Designing an antibody Fv against the GAR domain of human GAS2-like protein 1

The starting design is an antibody Fv that sits across the strands of its target, the GAR domain of human GAS2-like protein 1, and reaches a neighbouring helix. Every structure and outcome here is computed, so each is a plausible estimate and none is a measurement.

Target: SDLRNLDELVREILGRCTCPDQFPMIKVSEGKYRVGDSSLLIFVRVLRSHVMVRVGGGWDTLEHYLDKHDPCR

Starting design: VH: EVQLVESGGGLVKPGGSLRLSCAASGFTFDDLFSHWVRQTPEKRLEWVATINYDERGKYFPDSVKGRFTISRDNAKNSLYLQMNSLRAEDTAVYYCARSDYDEDDGNDYDMDVWGQGTTVTVSS VL: DIVMTQTPLSLSVTPGQPASISCKSSQRLSDDDEFIDLNWYLQKPGQSPQLLIYYGSNRASGVPDRFSGSGSGTDFTLKISRVEAEDVGVYYCMQDYDPLYTFGGGTKVEIK

This is the structural model for those sequences.
């Protein structure tokens, strides 16, 4: 159901970039991801059809986060 | 020292508009999320707006969505709330607040610093 | 929206005695109980709110150890082990589990 689809939604948004190197969001558990080899955790939830992420002091959309932190974008 | 100072409150008629300002000092304003929270005469706290560090993320509860707009000027360390189509239920003390995080200890601190508040009264 | 319900609405406490404030949420404030997205604030008379507790149980900088937060799931508690005159004010819980932040209705603590 909804939790089953969260990783699919994350991968869909990550996959909109056609660069060979995809942004390294690694699933740790339901709703929790890690960036590459770092210890930085990203908490992920769906709110009203948007994938929302919490990292670095607030909630924002995954798209906004990637625009800042994904070199492909 | 870390400070937030609100201004721009006053008396306004229903249907009117008002713009609140918040001046930040003592911290790196331009990389943190900022918020407006209001306190009603009944002393209830209500969150009314959030803005991310680069103005692309702006978030509001349904009670003010479409009527309030949030913005920031990072060069001036300033946060703004534009309030339109004001109603009696918007009467409150309006606080600006920041959220902080510390990469060294990994902690997020939501609304850890608040200003002193500015009073908005919407009355006929 | 996540509804936050605080009880009691007010407390009248003899100095030196303990106080306990309850906050209940309409849904869980943690995905795996590791990070509890529940904060407590104190607003002293004539002042703006100040952060006391984050992540359900962690004391903010400068907060005395007589304040402790606990709870999980949907039930959370703030305890003051020995109430002092400077602890007078209104206490609020707040959830930051999702982007639509919501506060409890407040609990007024007074000295009798």
């Amino acid at each position: 159901s909804d939790l089953r689809n969260l990783d699919e939604l994350v991968r869909e948004i990550l996959g909109r970039c056609t660069c060979p190197d995809q942004f390294p969001m690694i699933k740790v558990s339901e709703g929790k991801y890690r960036v590459g080899d770092s210890s930085l955790l990203i908490f992920v939830r769906v709110l009203r059809s948007h994938v929302m992420v919490r990292v670095g002091g607030g909630w924002d959309t995954l798209e906004h986060y990637l625009d800042k932190h994904d070199p492909c974008r | 020292e870390v400070q937030l100072v609100e201004s721009g409150g006053g008396l306004v008629k229903p249907g009117g508009s008002l713009r609140l300002s918040c001046a930040a000092s003592g911290f790196t304003f331009d990389d943190l999320f900022s918020h407006w929270v209001r306190q009603t005469p009944e002393k209830r706290l209500e969150w009314v707006a959030t803005i991310n560090y680069d103005e692309r993320g702006k978030y509001f509860p349904d009670s003010v969505k479409g009527r309030f707009t949030i913005s920031r000027d990072n060069a001036k360390n300033s946060l703004y709330l534009q309030m339109n189509s004001l109603r009696a239920e918007d009467t409150a003390v309006y606080y600006c607040a920041r959220s902080d995080y510390d990469e060294d200890d990994g902690n997020d601190y939501d609304m850890d610093v608040w200003g002193q508040g500015t009073t908005v009264t919407v009355s006929s | 929206d996540i509804v936050m319900t605080q009880t009691p609405l007010s407390l009248s406490v003899t100095p030196g005695q303990p106080a306990s404030i309850s906050c209940k949420s309409s849904q869980r404030l943690s995905d795996d109980d590791e990070f509890i997205d529940l904060n407590w604030y104190l607003q002293k008379p004539g002042q703006s709110p100040q952060l006391l507790i984050y992540y359900g149980s962690n004391r903010a900088s400068g907060v005395p150890d007589r304040f402790s937060g606990s709870g999980s799931g949907t039930d959370f508690t703030l305890k003051i082990s020995r109430v002092e005159a400077e602890d007078v004010g209104v206490y609020y819980c707040m959830q930051d589990y999702d982007p639509l932040y919501t506060f409890g209705g407040g609990t007024k603590v007074e000295i009798k």

Residues are numbered sequentially along each chain, not by an antibody scheme. Heavy-chain F33 lies on the target stretch from G57 to D60, while CDR-H2 meets target D60 and the helix residues H64, D67 and K68. CDR-L3 covers target L47, M52 and W59. Acidic side chains of the binder pair with target K32, R45, R48 and R54. Each round makes substitutions in the current lead, which at first is the starting design.

1. What does light-chain P99->L do? Prediction: the design ranks about the same, and the current lead stays. This CDR-L3 proline rests on target L47, M52 and W59. Leucine keeps L47 and W59 and trades M52 for target R48, apparently an even exchange between nonpolar side chains.

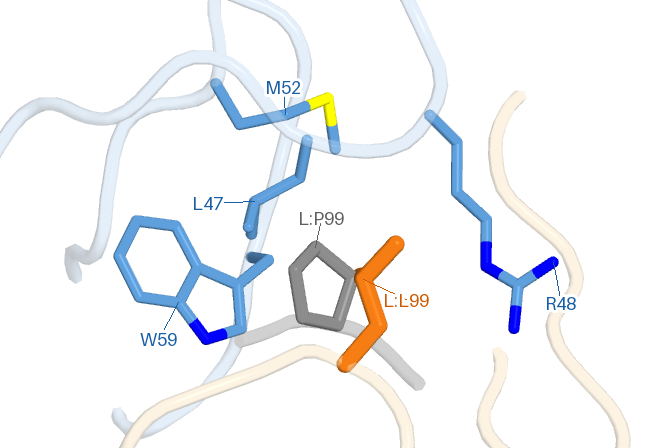
Light-chain P99->L, with the old side chain in gray, the new one in orange, and target L47, R48, M52 and W59 in blue. Only one of the repeated predictions is pictured each time, with dashes for its possible hydrogen bonds; the text counts only contacts that most of the models share.

2. How does heavy-chain Y59->H fare? Prediction: it probably ranks worse, so tyrosine stays. In CDR-H2, the tyrosine lies against target M52 and D60 and hydrogen-bonds to D60 and the T61 backbone. Histidine may be too short to do the same, but the variant cannot be placed reliably enough to tell.

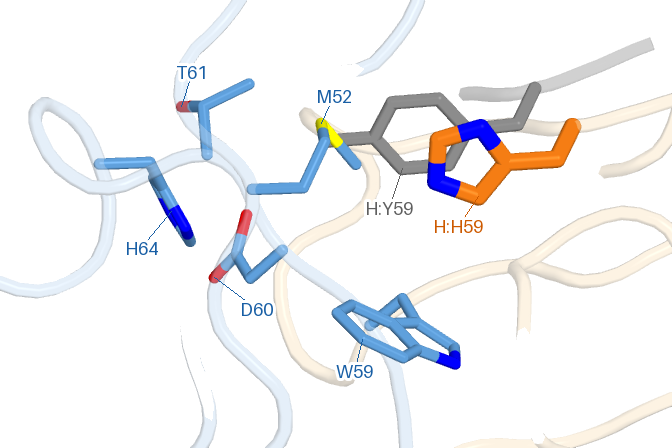
Heavy-chain Y59->H, with target M52, D60 and T61.

3. What follows from light-chain Y97->Q? Prediction: predicted affinity decreases, and the substitution is dropped. This CDR-L3 tyrosine lies against target R45 and hydrogen-bonds to it. An aromatic ring offers arginine a broad face that glutamine lacks, which may explain the loss, although the new binding geometry is uncertain.

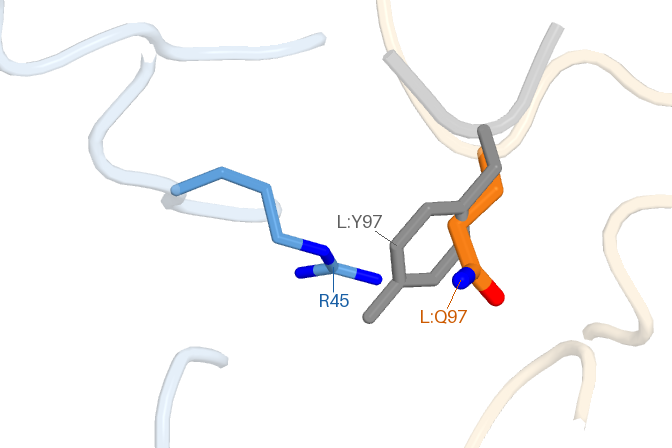
Light-chain Y97->Q, with target R45.

4. What happens with heavy-chain Y101->M / light-chain D32->W / light-chain Y97->W? Prediction: the set probably underperforms in silico and is not kept. Methionine in CDR-H3 retains the contact with target G56 and adds L40. Light-chain W32 gives up a salt bridge with target K32 to lean on E30, while light-chain W97 stays against target R45. The lost charge pair could matter, but this round cannot separate the substitutions.

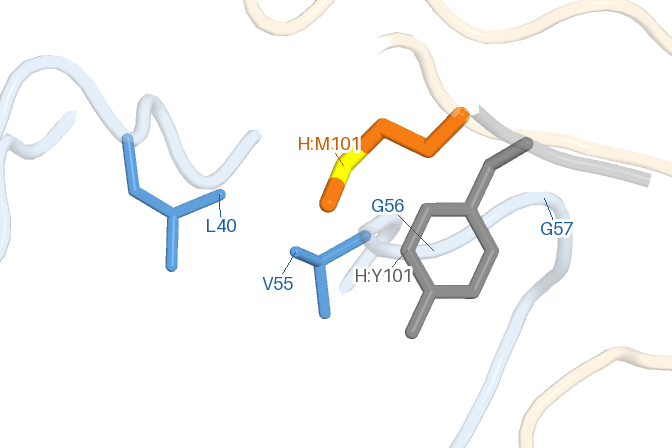
Heavy-chain Y101->M, with target L40, V55, G56 and G57.

5. What does heavy-chain G57->N do? Prediction: the design ranks better and becomes the current lead. The CDR-H2 glycine only grazes target D60 and H64, whereas asparagine hydrogen-bonds to D60. An amide is a natural donor to a carboxylate, which plausibly helps. The surroundings shift too: heavy-chain Y53 replaces heavy-chain Y59 as a partner of target D60, and heavy-chain F33 gains a backbone hydrogen bond with target G56.

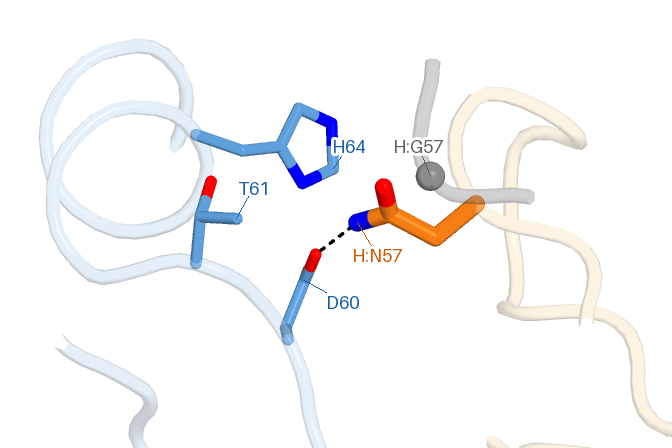
Heavy-chain G57->N, with target D60, T61 and H64.

6. How does heavy-chain R56->Q / light-chain F35->D / light-chain D37->Y fare? Prediction: by the model it is probably less likely to bind, so the current lead stands. Glutamine still touches target H64 but loses arginine's salt bridge to D67. In CDR-L1, the new aspartate stays on target F43 and pairs with K32, while the tyrosine exchanges a salt bridge to target R45 for contact with W59. The broken charge pairs may outweigh what is gained.

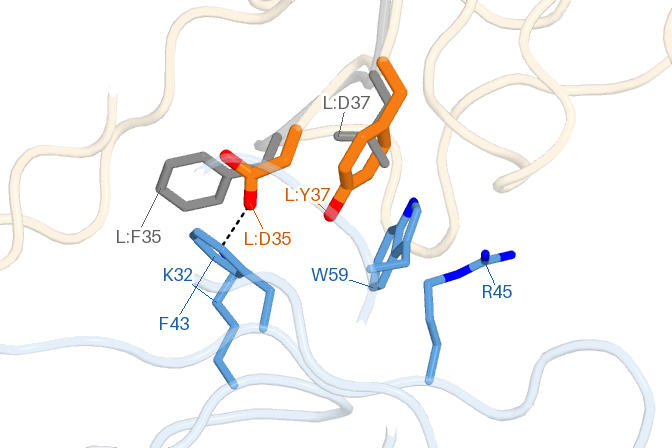
Light-chain F35->D / light-chain D37->Y, with target K32, F43, R45 and W59.

7. What comes of heavy-chain D104->S / light-chain D31->A / light-chain Y101->A? Prediction: predicted affinity is lower, and none is carried forward. Heavy-chain position 104 loses its backbone hydrogen bond to target S39. The alanines make no lasting contact, giving up light-chain D31's salt bridge to target R45 and light-chain Y101's hydrogen bond to target R54. Any of these polar losses could contribute.

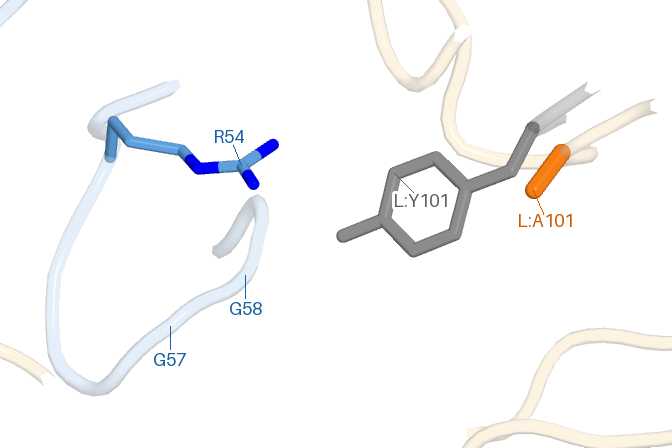
Light-chain Y101->A, with target R54, G57 and G58.

8. What is the effect of light-chain D37->E? Prediction: it ranks worse, and aspartate stays. The charge is unchanged, but the longer side chain pairs with target R54 in place of R45. Light-chain D31 also loses its bridge to target R45. This suggests that the reach of the acid matters as well as its charge.

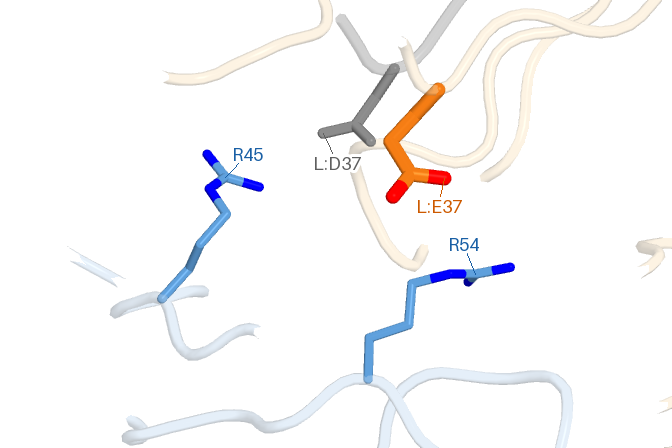
Light-chain D37->E, with target R45 and R54.

9. How does heavy-chain F33->H compare? Prediction: predicted affinity is essentially unchanged, and phenylalanine remains. In CDR-H1 it covers the target from G56 to D60. Histidine lies on target G57 and G58 and hydrogen-bonds to the backbone of G56 and G58, while the CDR-H2 contacts rearrange. A flat, polar ring seems able to make up for reduced packing.

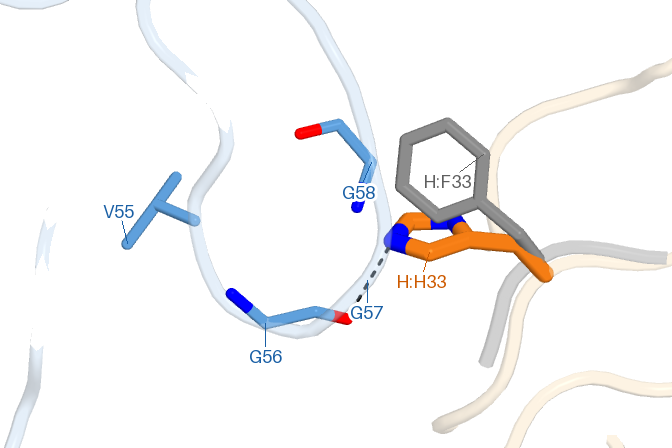
Heavy-chain F33->H, with the old binder laid onto the new pose beside target V55 to G58.

10. What happens with heavy-chain Y59->M / heavy-chain D108->W / light-chain P99->E? Prediction: the combination underperforms in silico and is set aside. Methionine loses tyrosine's hydrogen bond to the target W59 backbone and scarcely reaches M52. Tryptophan in CDR-H3 spreads over target R54 to G57 but forfeits the salt bridge with R54. Glutamate puts a charge against the nonpolar target L47 and W59, where proline sat. Each is a possible cost, and none is isolated.

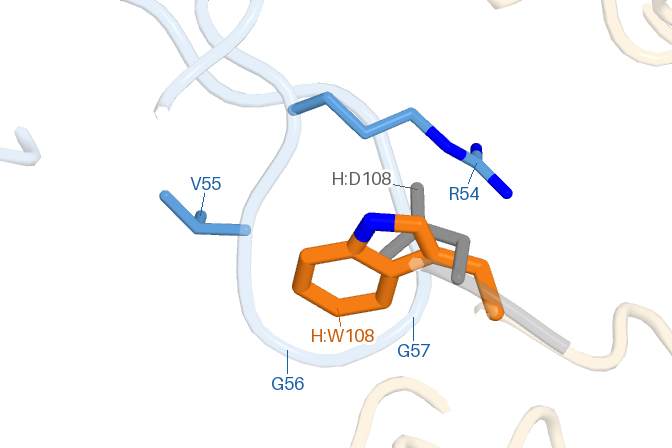
Heavy-chain D108->W, with target R54, V55, G56 and G57.

11. What follows from light-chain P99->F? Prediction: predicted affinity increases, making this the current lead. Proline at this stage touches target L47 and W59, and phenylalanine extends that to R48 and M52. Light-chain D1 gains a salt bridge with target R48, while light-chain D96 loses its bridge with target R54. The gain could come from wider contact, from freeing the loop of proline's constraint, or from both.

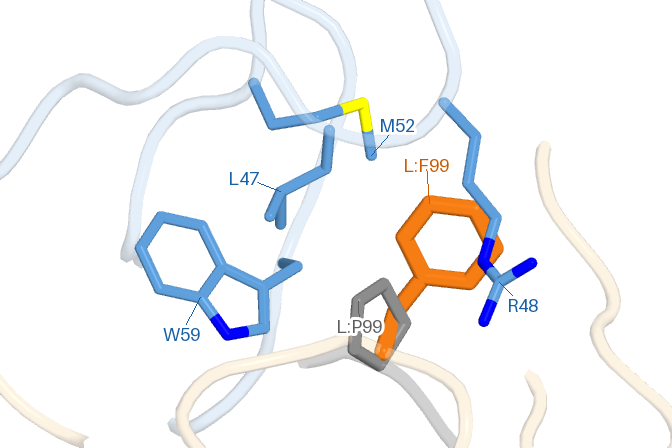
Light-chain P99->F, with target L47, R48, M52 and W59.

12. What does heavy-chain R56->E do? Prediction: the design is less likely to bind, by the model, so arginine is retained. Either side chain rests on target H64, but glutamate cannot form the salt bridge with D67. Heavy-chain N52 and N57 also lose their hydrogen bonds to target D60. Another negative charge probably suits this acidic patch poorly.

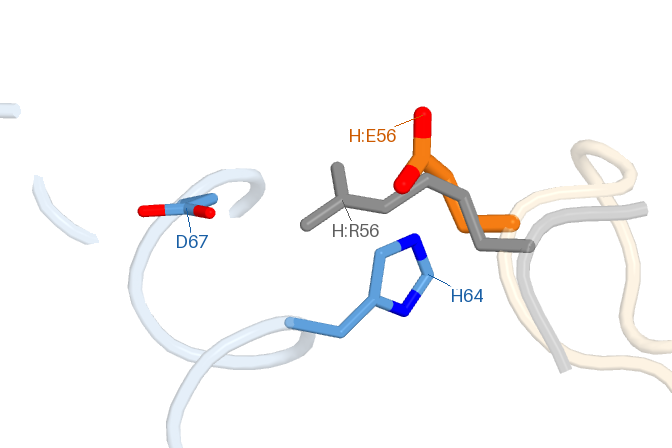
Heavy-chain R56->E, with target H64 and D67.

13. How does light-chain F99->G fare? Prediction: it ranks about level with the current lead, which keeps its phenylalanine. Glycine gives up target L47, R48 and M52 and merely brushes W59. However, light-chain D96 regains its bridge with target R54, and light-chain D98 makes a backbone hydrogen bond to target R48. Loop adjustment may offset the lost packing, so bulk here does not appear essential.

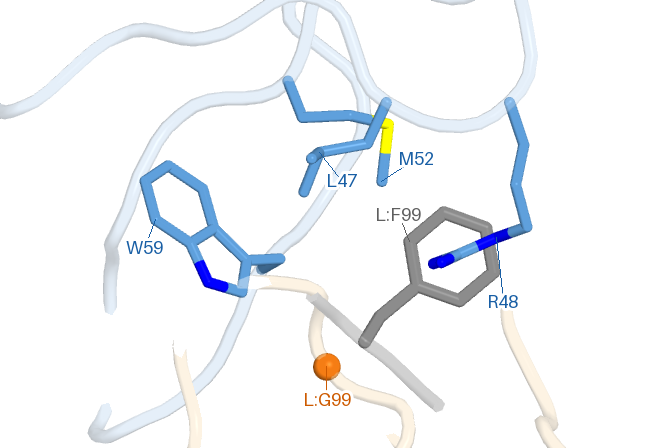
Light-chain F99->G, with target L47, R48, M52 and W59.

14. What is the effect of heavy-chain F33->G? Prediction: predicted affinity decreases, and the ring stays. Phenylalanine covers target G57 to D60 and shares a backbone hydrogen bond with G56, whereas glycine hardly meets G56 and G57. Since histidine is tolerated, the likely need is a flat ring to lie on this glycine-rich surface.

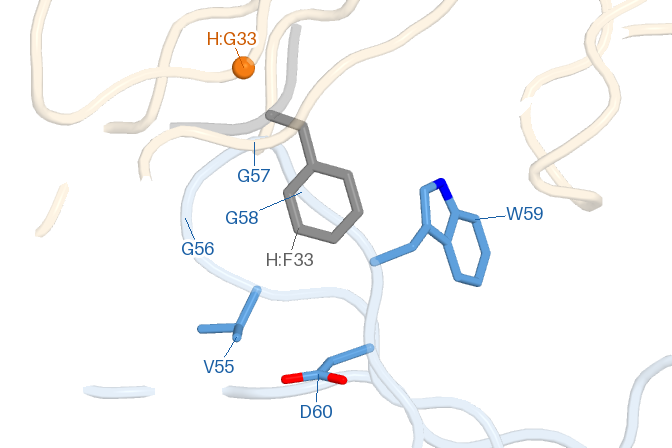
Heavy-chain F33->G, with target V55 to D60.

15. What comes of heavy-chain D31->S / heavy-chain E103->Y / light-chain F99->T? Prediction: the set outperforms the current lead in silico and replaces it. Serine in CDR-H1, like the aspartate before it, only skims target G56. In CDR-H3, a glutamate that grazes target L40 becomes a tyrosine lying on V55 and G56, and heavy-chain Y101 gains contact with target V55 and G57. Threonine keeps target L47 and W59, lets go of M52 and hydrogen-bonds to R48. Both the aromatic cover and the new hydrogen bond may help, but their shares are unknown.

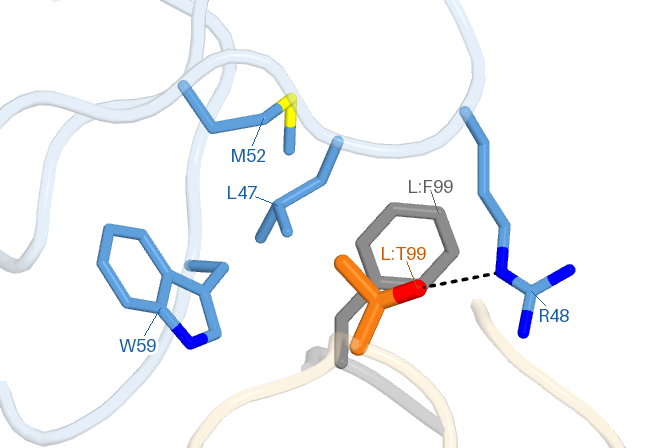
Light-chain F99->T, with target L47, R48, M52 and W59.

16. How does heavy-chain Y101->M fare on its own? Prediction: it ranks far worse, and tyrosine stays. The ring lies across target V55, G56 and G57, and a flexible methionine may be a poor replacement on that surface. The variant has no dependable modelled placement, so contacts cannot explain the size of the drop. Round 4 includes the same substitution in a different background and points, less certainly, the same way.

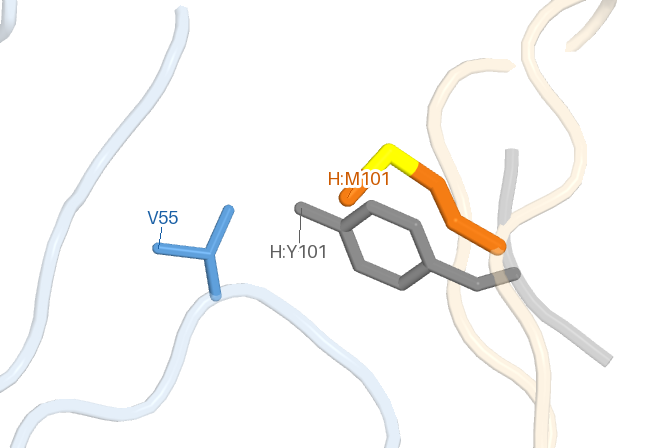
Heavy-chain Y101->M, with the old binder laid onto the new pose beside target V55.

The best design overall comes from round 15. Relative to the start, it carries heavy-chain D31->S / G57->N / E103->Y and light-chain P99->T. It ranks far better than the starting design, and its interface is predicted with moderate confidence.

Final design: VH: EVQLVESGGGLVKPGGSLRLSCAASGFTFDSLFSHWVRQTPEKRLEWVATINYDERNKYFPDSVKGRFTISRDNAKNSLYLQMNSLRAEDTAVYYCARSDYDYDDGNDYDMDVWGQGTTVTVSS VL: DIVMTQTPLSLSVTPGQPASISCKSSQRLSDDDEFIDLNWYLQKPGQSPQLLIYYGSNRASGVPDRFSGSGSGTDFTLKISRVEAEDVGVYYCMQDYDTLYTFGGGTKVEIK

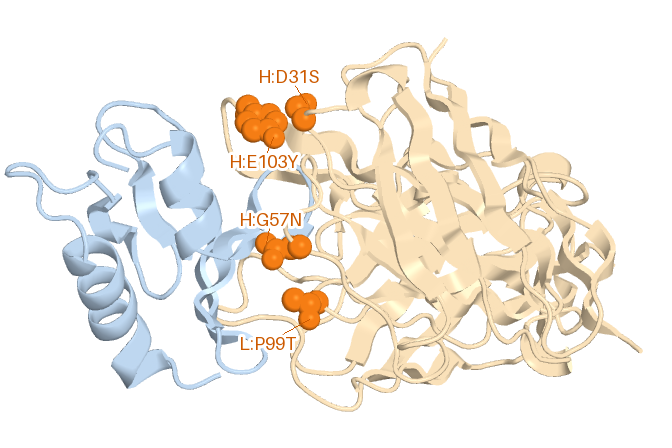
The whole final complex, with the target in pale blue, the binder in pale orange and the side chains that differ from the start as orange spheres.

The predictions favor flat rings over the target stretch from V55 to D60: phenylalanine or histidine at heavy-chain 33, tyrosine at heavy-chain 101 and perhaps tyrosine at heavy-chain 103. Near target D60 and D67, they favor a hydrogen-bonding asparagine at heavy-chain 57, a positive arginine at heavy-chain 56 and probably tyrosine at heavy-chain 59.

For target R45, the favored partners are tyrosine at light-chain 97 and the short acid aspartate at light-chain 37. Acids at light-chain 31, light-chain 32 and heavy-chain 108, facing target R45, K32 and R54 respectively, also look worth keeping, though they are only changed in combinations. Light-chain 99 is more permissive: phenylalanine and glycine rank alike, and the best design has threonine.

The changes to avoid, by these predictions, are removing the rings at heavy-chain 33, heavy-chain 101 or light-chain 97, reversing the charge that faces target D67, and stripping or displacing the acids that meet the target's arginines.